Substitutions in a nanobody modelled against a Lachnospiraceae Hpt domain-containing protein

Target, an Hpt domain-containing protein from Lachnospiraceae bacterium: MSDRLFRESDGIDEDTCLSMYDNSYDFYKLVLESFMNDMEKAVNGMKEHFAAEDAENYRIFVHGLKGVGGSAGATHLVEMATQSNALIKEGKWEEAAKFHEPIINELERLREIIPERIRSHTGQ

Starting binder, a nanobody (VHH) of 113 residues: DVQLVESGGGLVQPGGSLRLSCAASESDSLFGWSAWYRQGPGEQRELVAVILSEGRRKYADSVKGRFTISRDNAKNMVYLLMSNLRPEDTAVYYCNRNGGEPWGQGTQVTVSS

Predicted structure:
Amino acid sequence: MSDRLFRESDGIDEDTCLSMYDNSYDFYKLVLESFMNDMEKAVNGMKEHFAAEDAENYRIFVHGLKGVGGSAGATHLVEMATQSNALIKEGKWEEAAKFHEPIINELERLREIIPERIRSHTGQ
Amino acid sequence: DVQLVESGGGLVQPGGSLRLSCAASESDSLFGWSAWYRQGPGEQRELVAVILSEGRRKYADSVKGRFTISRDNAKNMVYLLMSNLRPEDTAVYYCNRNGGEPWGQGTQVTVSS
């Protein structure tokens, strides 16, 4: 009930995620802090390689987001990253590139939300 | 998808030690965390140890002071050093990255006199 970290409108699958951490918010918050750092690296790397049209190196970052997004419960991010990654593996860079802005926007949304929710949960 | 292969399990006496290894099929260590989980007979899989991308580690209370997680990014390897093993540590041990699938087959650790 009121012990939840995220609101329903945040779009984070908190319940499924917590099962990975033995229902420990201490572990989950640790993972979320690590996710914040990974998202920053991802935004920087994606922007760099998108500008260079370097599909091979771009895919490395999108593939990483698929994994870490799942561990954080960021289901919309994972869906987009999975599609972009698959398209790049098929050699369809132009189609994959259409996910660039939506992925960046979702990363920036999460980077704003997550610190606020962590602060509010320990809120004291 | 990254394939993970666990090894190093075996039969040991109480108080003994084992080192588990986890080999990854691909290098994707730019992001995320690695962990060891275990599943005892008739039990649910439980988290044992985590190492974050920046190297910080966290352990389940039941193994603190006895187990150490480590990794070698150059070799795509994650390790679990288990010391002072107890019968309740008997389980199939799984490594994992970022909570993702598929899980490997695991490696059996049996602690018995």
């Amino acid at each position: 009930m009121s012990d939840r970290l995220f609101r329903e409108s945040d779009g984070i699958d908190e319940d499924t995620c917590l099962s990975m951490y033995d229902n420990s918010y201490d572990f989950y918050k640790l993972v979320l802090e690590s996710f914040m750092n990974d998202m920053e690296k991802a935004v920087n790397g994606m922007k760099e390689h998108f500008a260079a049209e370097d599909a091979e190196n771009y895919r490395i970052f999108v593939h990483g987001l698929k994994g870490v997004g799942g561990s954080a419960g960021a289901t919309h991010l994972v869906e987009m990253a999975t599609q972009s990654n698959a398209l790049i593996k098929e050699g369809k860079w132009e189609e994959a590139a259409k996910f660039h802005e939506p992925i960046i926007n979702e990363l920036e949304r999460l980077r704003e939300i997550i610190p606020e929710r962590i602060r509010s949960h320990t809120g004291q | 998808d990254v394939q993970l292969v666990e090894s190093g399990g075996g039969l040991v006496q109480p108080g003994g030690s084992l080192r588990l290894s986890c080999a990854a099929s691909e290098s994707d260590s730019l992001f995320g965390w690695s962990a060891w989980y275990r599943q005892g007979p008739g039990e649910q899989r439980e988290l044992v140890a985590v190492i974050l991308s920046e190297g910080r580690r966290k352990y389940a209370d039941s193994v603190k002071g006895r187990f150490t997680i480590s990794r070698d990014n150059a070799k795509n390897m994650v390790y679990l050093l288990m010391s002072n093993l107890r019968p309740e540590d008997t389980a199939v041990y799984y490594c994992n990255r970022n909570g993702g699938e598929p899980w490997g087959q695991g490696t059996q650790v049996t602690v018995s006199s």

The site was almost entirely helical. Binder CDR1 lay against target D38, K41, A42, F61, G64, V68 and neighbouring residues, CDR2 against target F27, L30, E33 and S34, and CDR3 against target G67. The binder framework hydrogen-bonded with target M20 and D22.

All structures and effects described here are model predictions, and none was tested by experiment. Numbering is sequential along each chain and follows no antibody scheme. All substitutions were in the binder. Each design was built from and compared with the reference, meaning the best design so far, initially the starting binder.

1. In comparison to the reference, the binder carrying G32N and L52Q showed a large predicted loss of affinity. In CDR1, the G32 backbone had hydrogen-bonded to target D38, and in CDR2, L52 had rested against target L30 and S34. The variant could not be placed on the target with confidence, so the effects of the two polar side chains remained unknown.

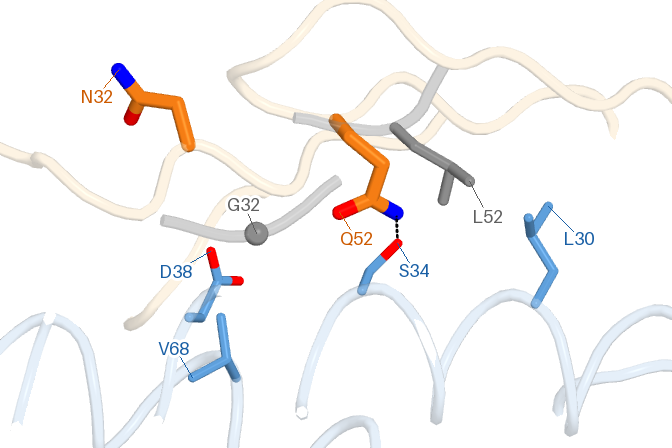
L52Q and G32N with target L30, S34, D38 and V68; in close-ups, old side chains are gray, new ones orange and target residues blue. The close-ups each come from a single predicted structure, whose polar contacts are dashed; the discussion ignores those that don't recur across predictions.

2. Judged against the reference, the L30Y/N98L variant's modelled hold on the target was far looser. Binder L30 had leaned on target F61, whereas tyrosine only grazed target K41. In CDR3, N98 had sat against target G67, and leucine merely skimmed target H63, G64, G67 and V68. The framework hydrogen bonds to target M20 and D22 also disappeared, suggesting that the larger side chains had unseated the binder.

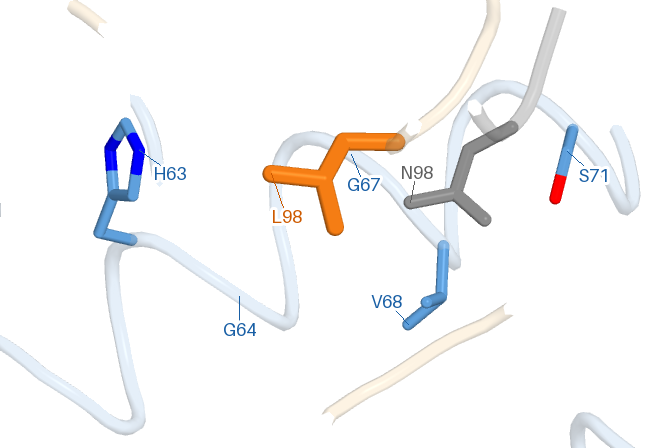
N98L with target H63, G64, G67, V68 and S71.

3. D28S and R56Y rendered the binder less potent in its predicted binding. In CDR2, R56 had formed a salt bridge with target E33, and in CDR1, D28 had lightly touched target H63. Neither uncharged replacement found a lasting partner, and either could have contributed to the decline.

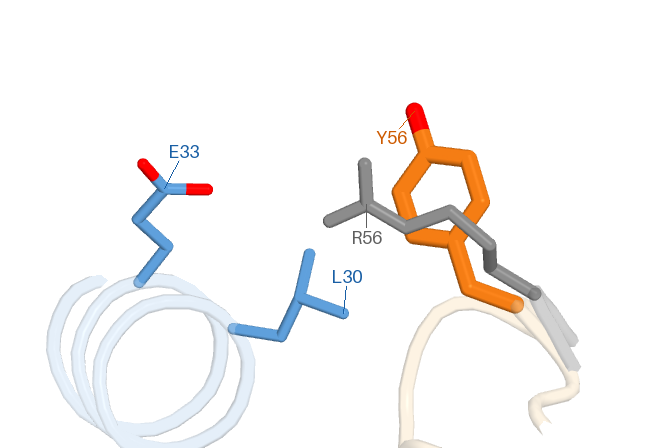
R56Y with target L30 and E33.

4. All told, the W33N/K58G variant was predicted to bind more strongly. In CDR1, asparagine retained the tryptophan's hydrogen bond to target S71 while giving up its packing against target Y21, V31 and S71. In CDR2, glycine only brushed target F27 and L30, where lysine had lain. Binder L52 gained contact with target V31 and binder E54 with target S34, although the hydrogen bonds from binder G32 and S53 were lost. Removing bulk may have let CDR2 settle differently. Both substitutions were carried into the new reference.

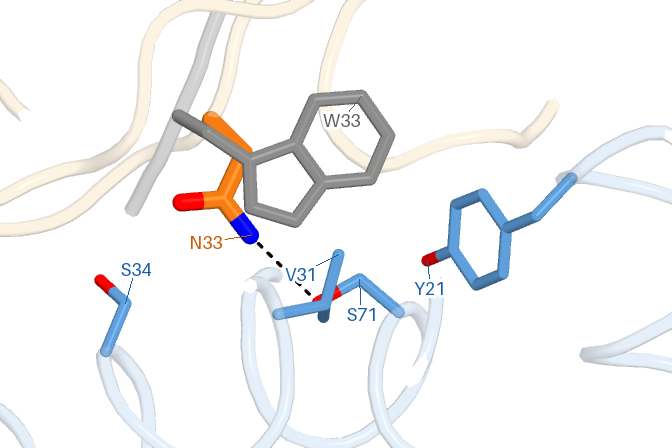
W33N with target Y21, V31, S34 and S71.

5. With E54D and N98D, the binder was expected to bind far less avidly. In CDR2, D54 kept the glutamate's hydrogen bond to target S34 and added another to target N37. D98 stayed against target G67 and gained a backbone hydrogen bond to target S71, but it no longer packed against V68, and binder N33 lost its bond to S71. Placing a charge beside this nonpolar surface may have outweighed the new bonds.

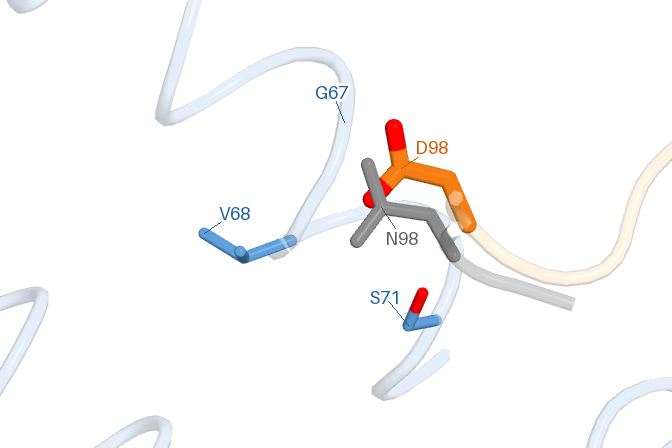
N98D with target G67, V68 and S71.

6. In comparison to the reference, the binder carrying F31R and Y59M showed a loss of computed affinity. The F31 ring in CDR1 had occupied a pocket lined by target D38, K41, A42, F61, G64 and V68. Arginine made no persistent contact, despite the nearby acidic D38. Binder L30 shifted from target I60 toward D38, K41 and G64, and binder N33 lost its bond to target S71. CDR2 position 59 remained marginal to target F27, so loss of the ring was the likelier cause.

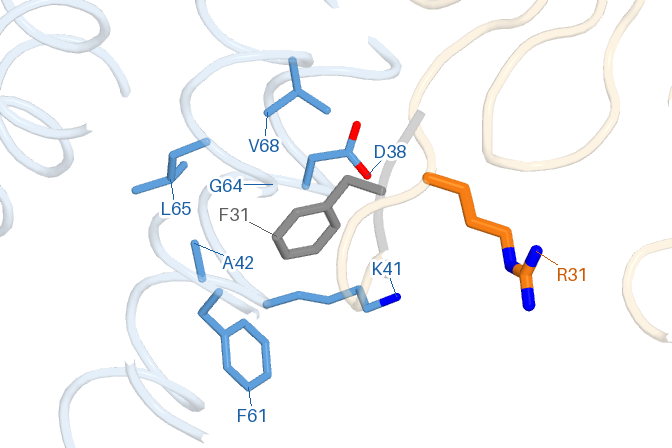
F31R with target D38, K41, A42, F61, G64, L65 and V68.

7. Judged against the reference, the F31M/N98S variant's predicted grip was much looser. Of the pocket residues, methionine engaged only target D38 and G64, while serine kept target G67 but not V68. Binder S53 regained a hydrogen bond to target S34, but bonds from binder N33, L47 and E54 were lost. A flexible hydrophobic chain appeared to be a poor substitute for the flat ring, although N98S may have shared responsibility.

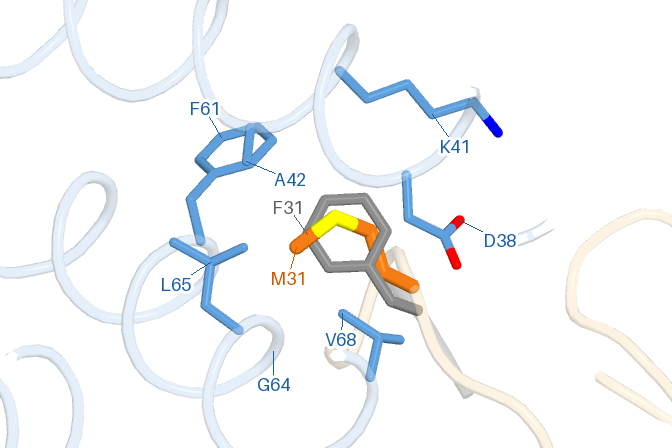
F31M with target D38, K41, A42, F61, G64, L65 and V68.

8. F31W and G99K rendered the binder far less potent at binding the target in the model. Tryptophan retained only target F61 and G64 from the phenylalanine's pocket. In CDR3, where G99 had grazed target M20, lysine lay against target G67, and binder N98 moved from G67 toward target M20 and S71. Binder N33 again lost its bond to S71. The larger ring may have fitted poorly, and the lysine may have displaced its neighbour.

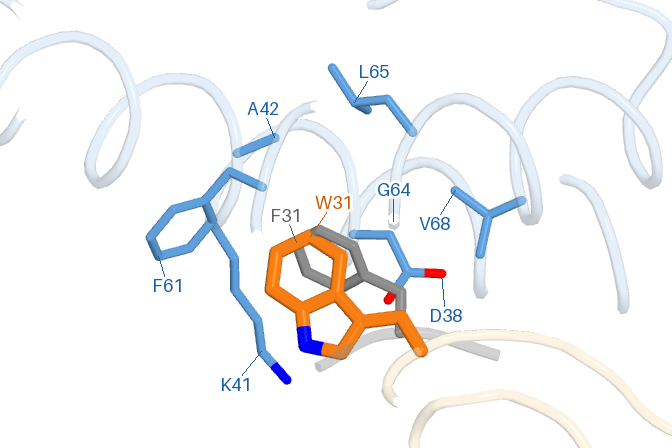
F31W with target D38, K41, A42, F61, G64, L65 and V68.

9. All told, the G32A/L52A variant bound more strongly in the prediction. Like the glycine, A32 only skimmed target V68. A52 exchanged the leucine's packing against target L30, V31 and S34 for light contact with L30 and S34. Meanwhile, binder R56 settled against target L30, binder E54 switched to a backbone hydrogen bond with target S34, and the binder N98 backbone bonded to target S71. The smaller residue 52 may have given its neighbours room, while alanine at 32 may have stiffened CDR1. This design became the reference.

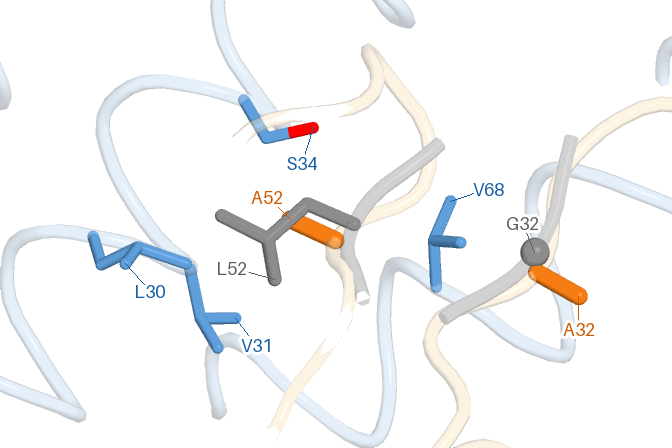
L52A and G32A with target L30, V31, S34 and V68.

10. With F31N and G58I, the binder was predicted to bind much less avidly. The small, polar asparagine made only glancing contact with target D38 and K41 in place of the ring's extensive packing. Isoleucine added packing against target D26, F27 and L30, which glycine had largely lacked. Binder S29 moved onto target I60 and F61, and binder N33 and E54 lost hydrogen bonds. CDR1 seemed to have rearranged around the vacated pocket.

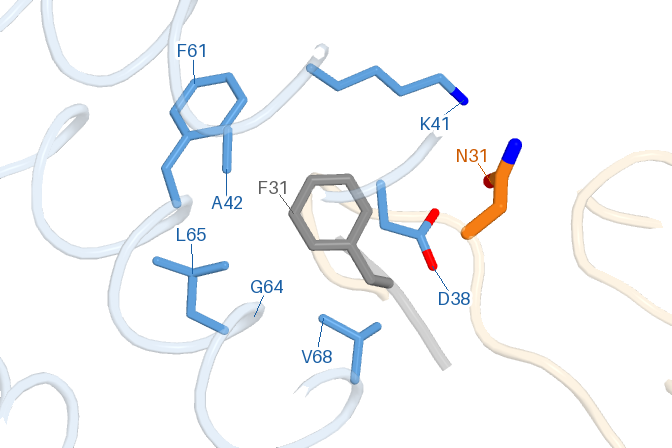
F31N with target D38, K41, A42, F61, G64, L65 and V68.

11. In comparison to the reference, the binder carrying R56D and G58K showed essentially no change in predicted affinity. D56 still lay against target L30 but lost the arginine's salt bridge to target E33. The restored K58 covered target D26, F27 and L30, and binder V50 and A52 also closed onto target L30. Either the salt bridge mattered little or the added packing compensated for it.

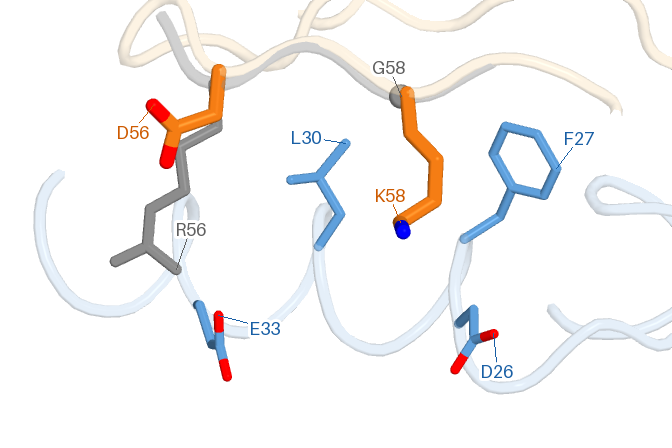
R56D and G58K with target D26, F27, L30 and E33.

12. Judged against the reference, the F31N/G99S variant's computed hold was far looser. N31 left the phenylalanine's pocket nearly untouched, grazing only target V68. Serine lay against target G67 and G70, whereas glycine had skimmed target M20 and S71, and binder N98 shifted from G67 to M20. F31N had now accompanied a large decline with different partner substitutions, which pointed to the missing ring.

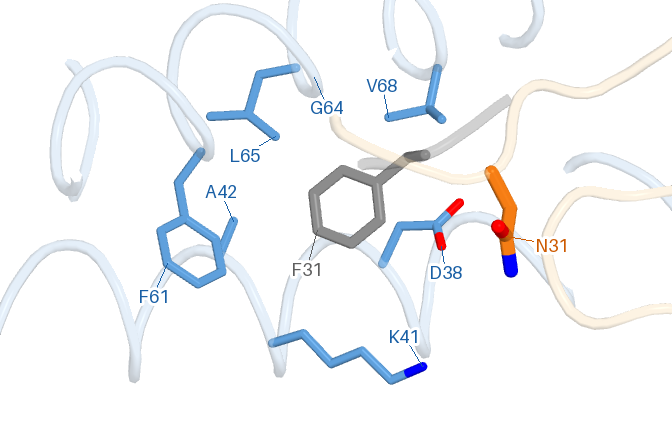
F31N with target D38, K41, A42, F61, G64, L65 and V68.

13. D28T and A52Y rendered the binder less potent in its modelled binding. T28 lost the aspartate's slight contact with target H63. Tyrosine did much more than alanine, lying against target L30, V31 and S34 and hydrogen-bonding to the backbone of target F27, and binder V50 reached target Y21. These added contacts did not explain the decline. Crowding at position 52 was possible, but D28 had also been replaced in design 3, another predicted loss.

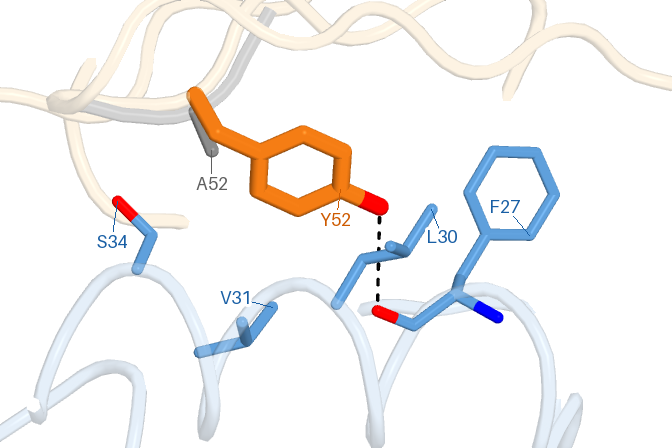
A52Y with target F27, L30, V31 and S34.

14. All told, the V50I/E54D variant was predicted to bind the target more strongly. In CDR2, isoleucine met target F27 as valine had, with a slightly larger hydrophobic side chain. D54 kept the backbone hydrogen bond to target S34 and added side-chain bonds to target S34 and N37. Its shorter chain plausibly positioned the carboxylate better for these polar partners. The result also suggested that N98D had been the liability in design 5. Both substitutions were carried into the reference.

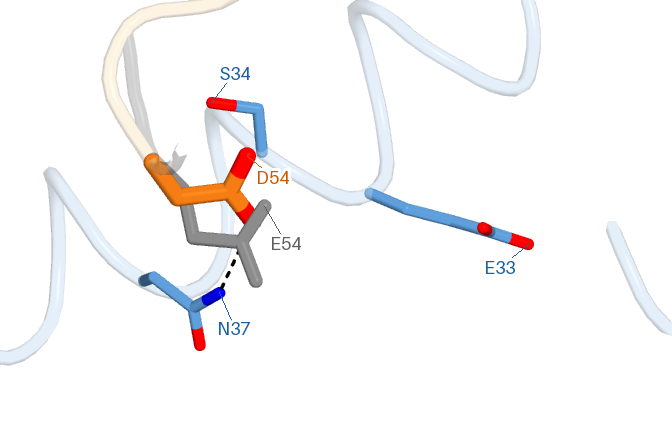
E54D with target E33, S34 and N37.

15. With F31I and D54E, the binder was expected to bind far less avidly. The branched isoleucine retained target D38, G64 and V68 but missed K41, A42 and F61. Glutamate kept the backbone bond to target S34 but lost the aspartate's side-chain bonds to S34 and N37, while binder S53 gained a bond to S34. Both substitutions removed interactions, and their costs could not be separated.

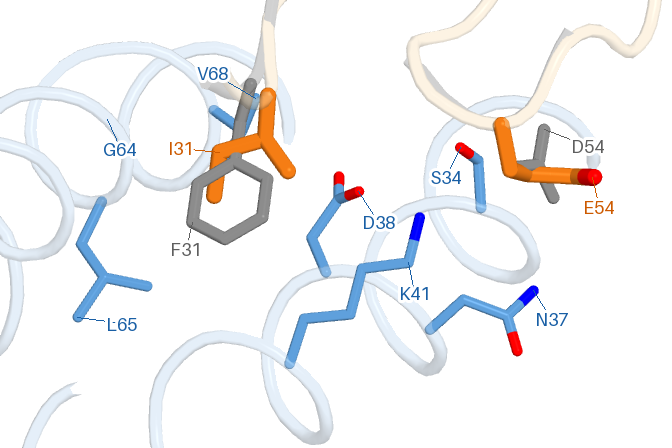
F31I and D54E with target S34, N37, D38, K41, G64, L65 and V68.

16. In comparison to the reference, the binder carrying R57T and G58K showed about the same predicted affinity. CDR2 position 57 only brushed target L30 with either side chain. K58 again covered target D26, F27 and L30, and binder A52 gained contact with target L30, while binder R56 packed less closely against target E33. As in design 11, restoring the lysine brought extra contact without evident benefit.

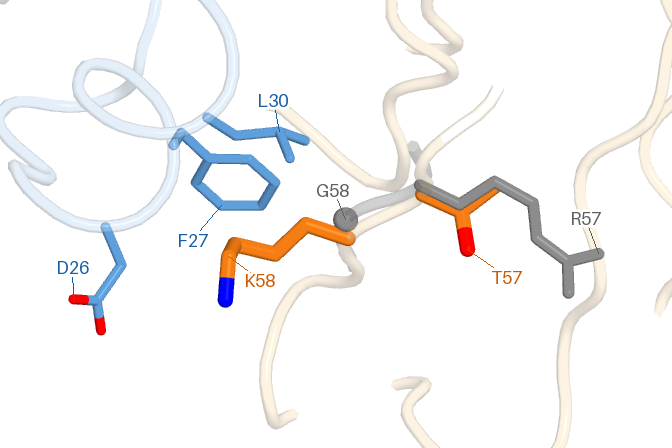
G58K and R57T with target D26, F27 and L30.

17. Judged against the reference, the L30A/G99N variant's modelled hold was neither firmer nor looser. A30 preserved the leucine's contacts with target I60 and F61 and added a hydrogen bond between its backbone and that of I60. N99 reached target Y21, whereas glycine had skimmed target M20 and S71. Binder D28 bonded to target H63 and binder I50 met target Y21, but binder N98 lost target V68. These changes apparently balanced out.

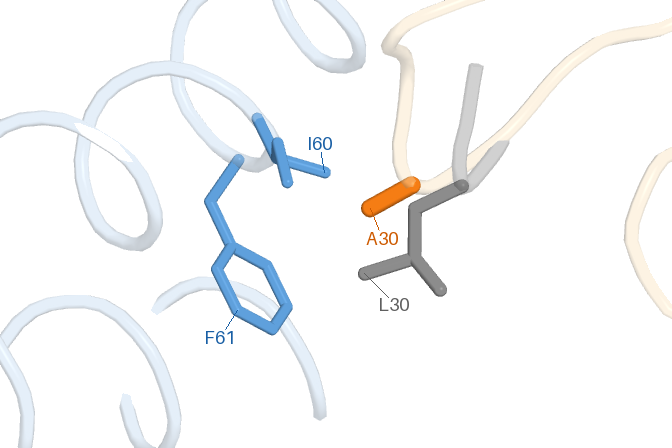
L30A with target I60 and F61.

18. L30A and I50V rendered the binder neither more nor less potent in predicted binding. A30 again kept target I60 and F61 and formed the backbone bond, and valine met target F27 as isoleucine had. Binder D28 bonded to target H63 and binder S29 to the target G64 backbone, while binder N98 lost target V68. The tolerated return to valine hinted that E54D had contributed more to design 14, although L30A could have masked a cost.

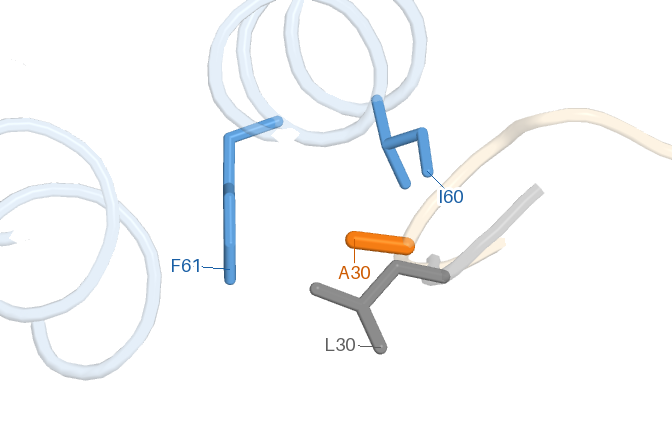
L30A with target I60 and F61.

19. All told, the I50W/R56K variant was predicted to bind much more weakly. Tryptophan lay against target L30 and V31 instead of F27. Lysine kept its positive charge but lost the arginine's packing against target L30 and its salt bridge to E33, only grazing target N37. Binder S53 and D54 lost their backbone bonds to target S34, and binder N33 its bond to target S71. The bulky ring may have levered CDR2 out of place.

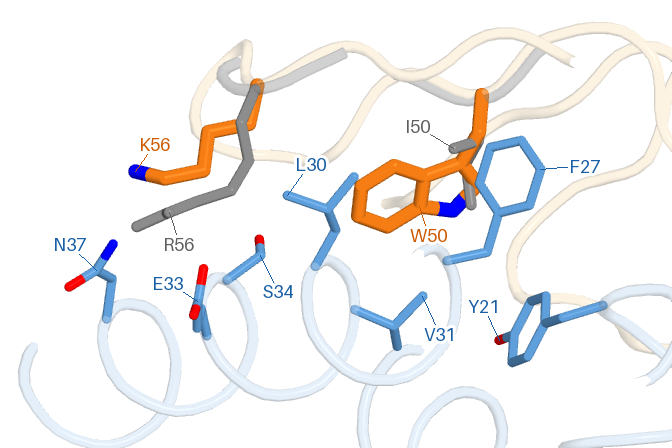
I50W and R56K with target Y21, F27, L30, V31, E33, S34 and N37.

The best design overall was design 14, which carried G32A, W33N, V50I, L52A, E54D and K58G. Its interface was modelled with confidence, and its predicted binding was far better than that of the starting binder.

Final binder: DVQLVESGGGLVQPGGSLRLSCAASESDSLFANSAWYRQGPGEQRELVAIIASDGRRGYADSVKGRFTISRDNAKNMVYLLMSNLRPEDTAVYYCNRNGGEPWGQGTQVTVSS

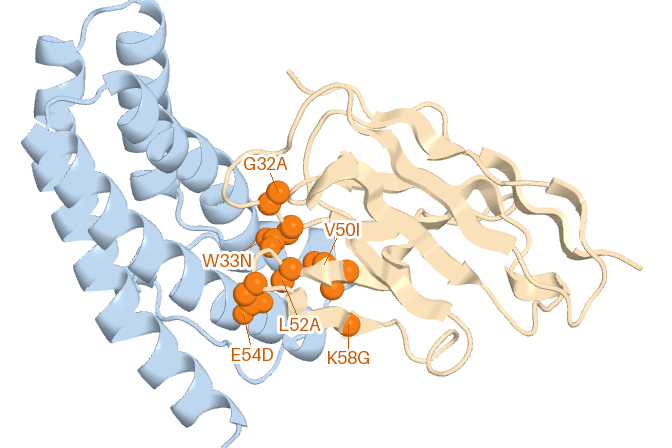
The whole final complex, with the target pale blue, the binder pale orange and side chains that differ from the start as orange spheres.

Because substitutions came in pairs, preferences at single positions remained inferences. Above all, the predictions favored phenylalanine at binder position 31, in the pocket formed by target D38, K41, A42, F61, G64 and V68. Every design with a charged, polar, aliphatic or larger aromatic replacement fared worse. They also favored N98 against target G67 and V68, N33 hydrogen-bonded to target S71, and alanine at 32. Leucine or alanine served at binder position 30, beside target I60 and F61. Framework Y37 and L47 kept their hydrogen bonds to target M20 and D22 in the final design.

In CDR2, the predictions favored isoleucine or valine at 50 against target F27, alanine at 52, and aspartate at 54 to bond with target S34 and N37. R56 paired with target E33 but was dispensable when K58 was present, and position 58 accepted glycine or lysine. The changes to avoid, on these predictions, were replacing F31 or N98 and, less certainly, replacing D28 or placing large aromatic side chains at binder positions 30, 50 and 52.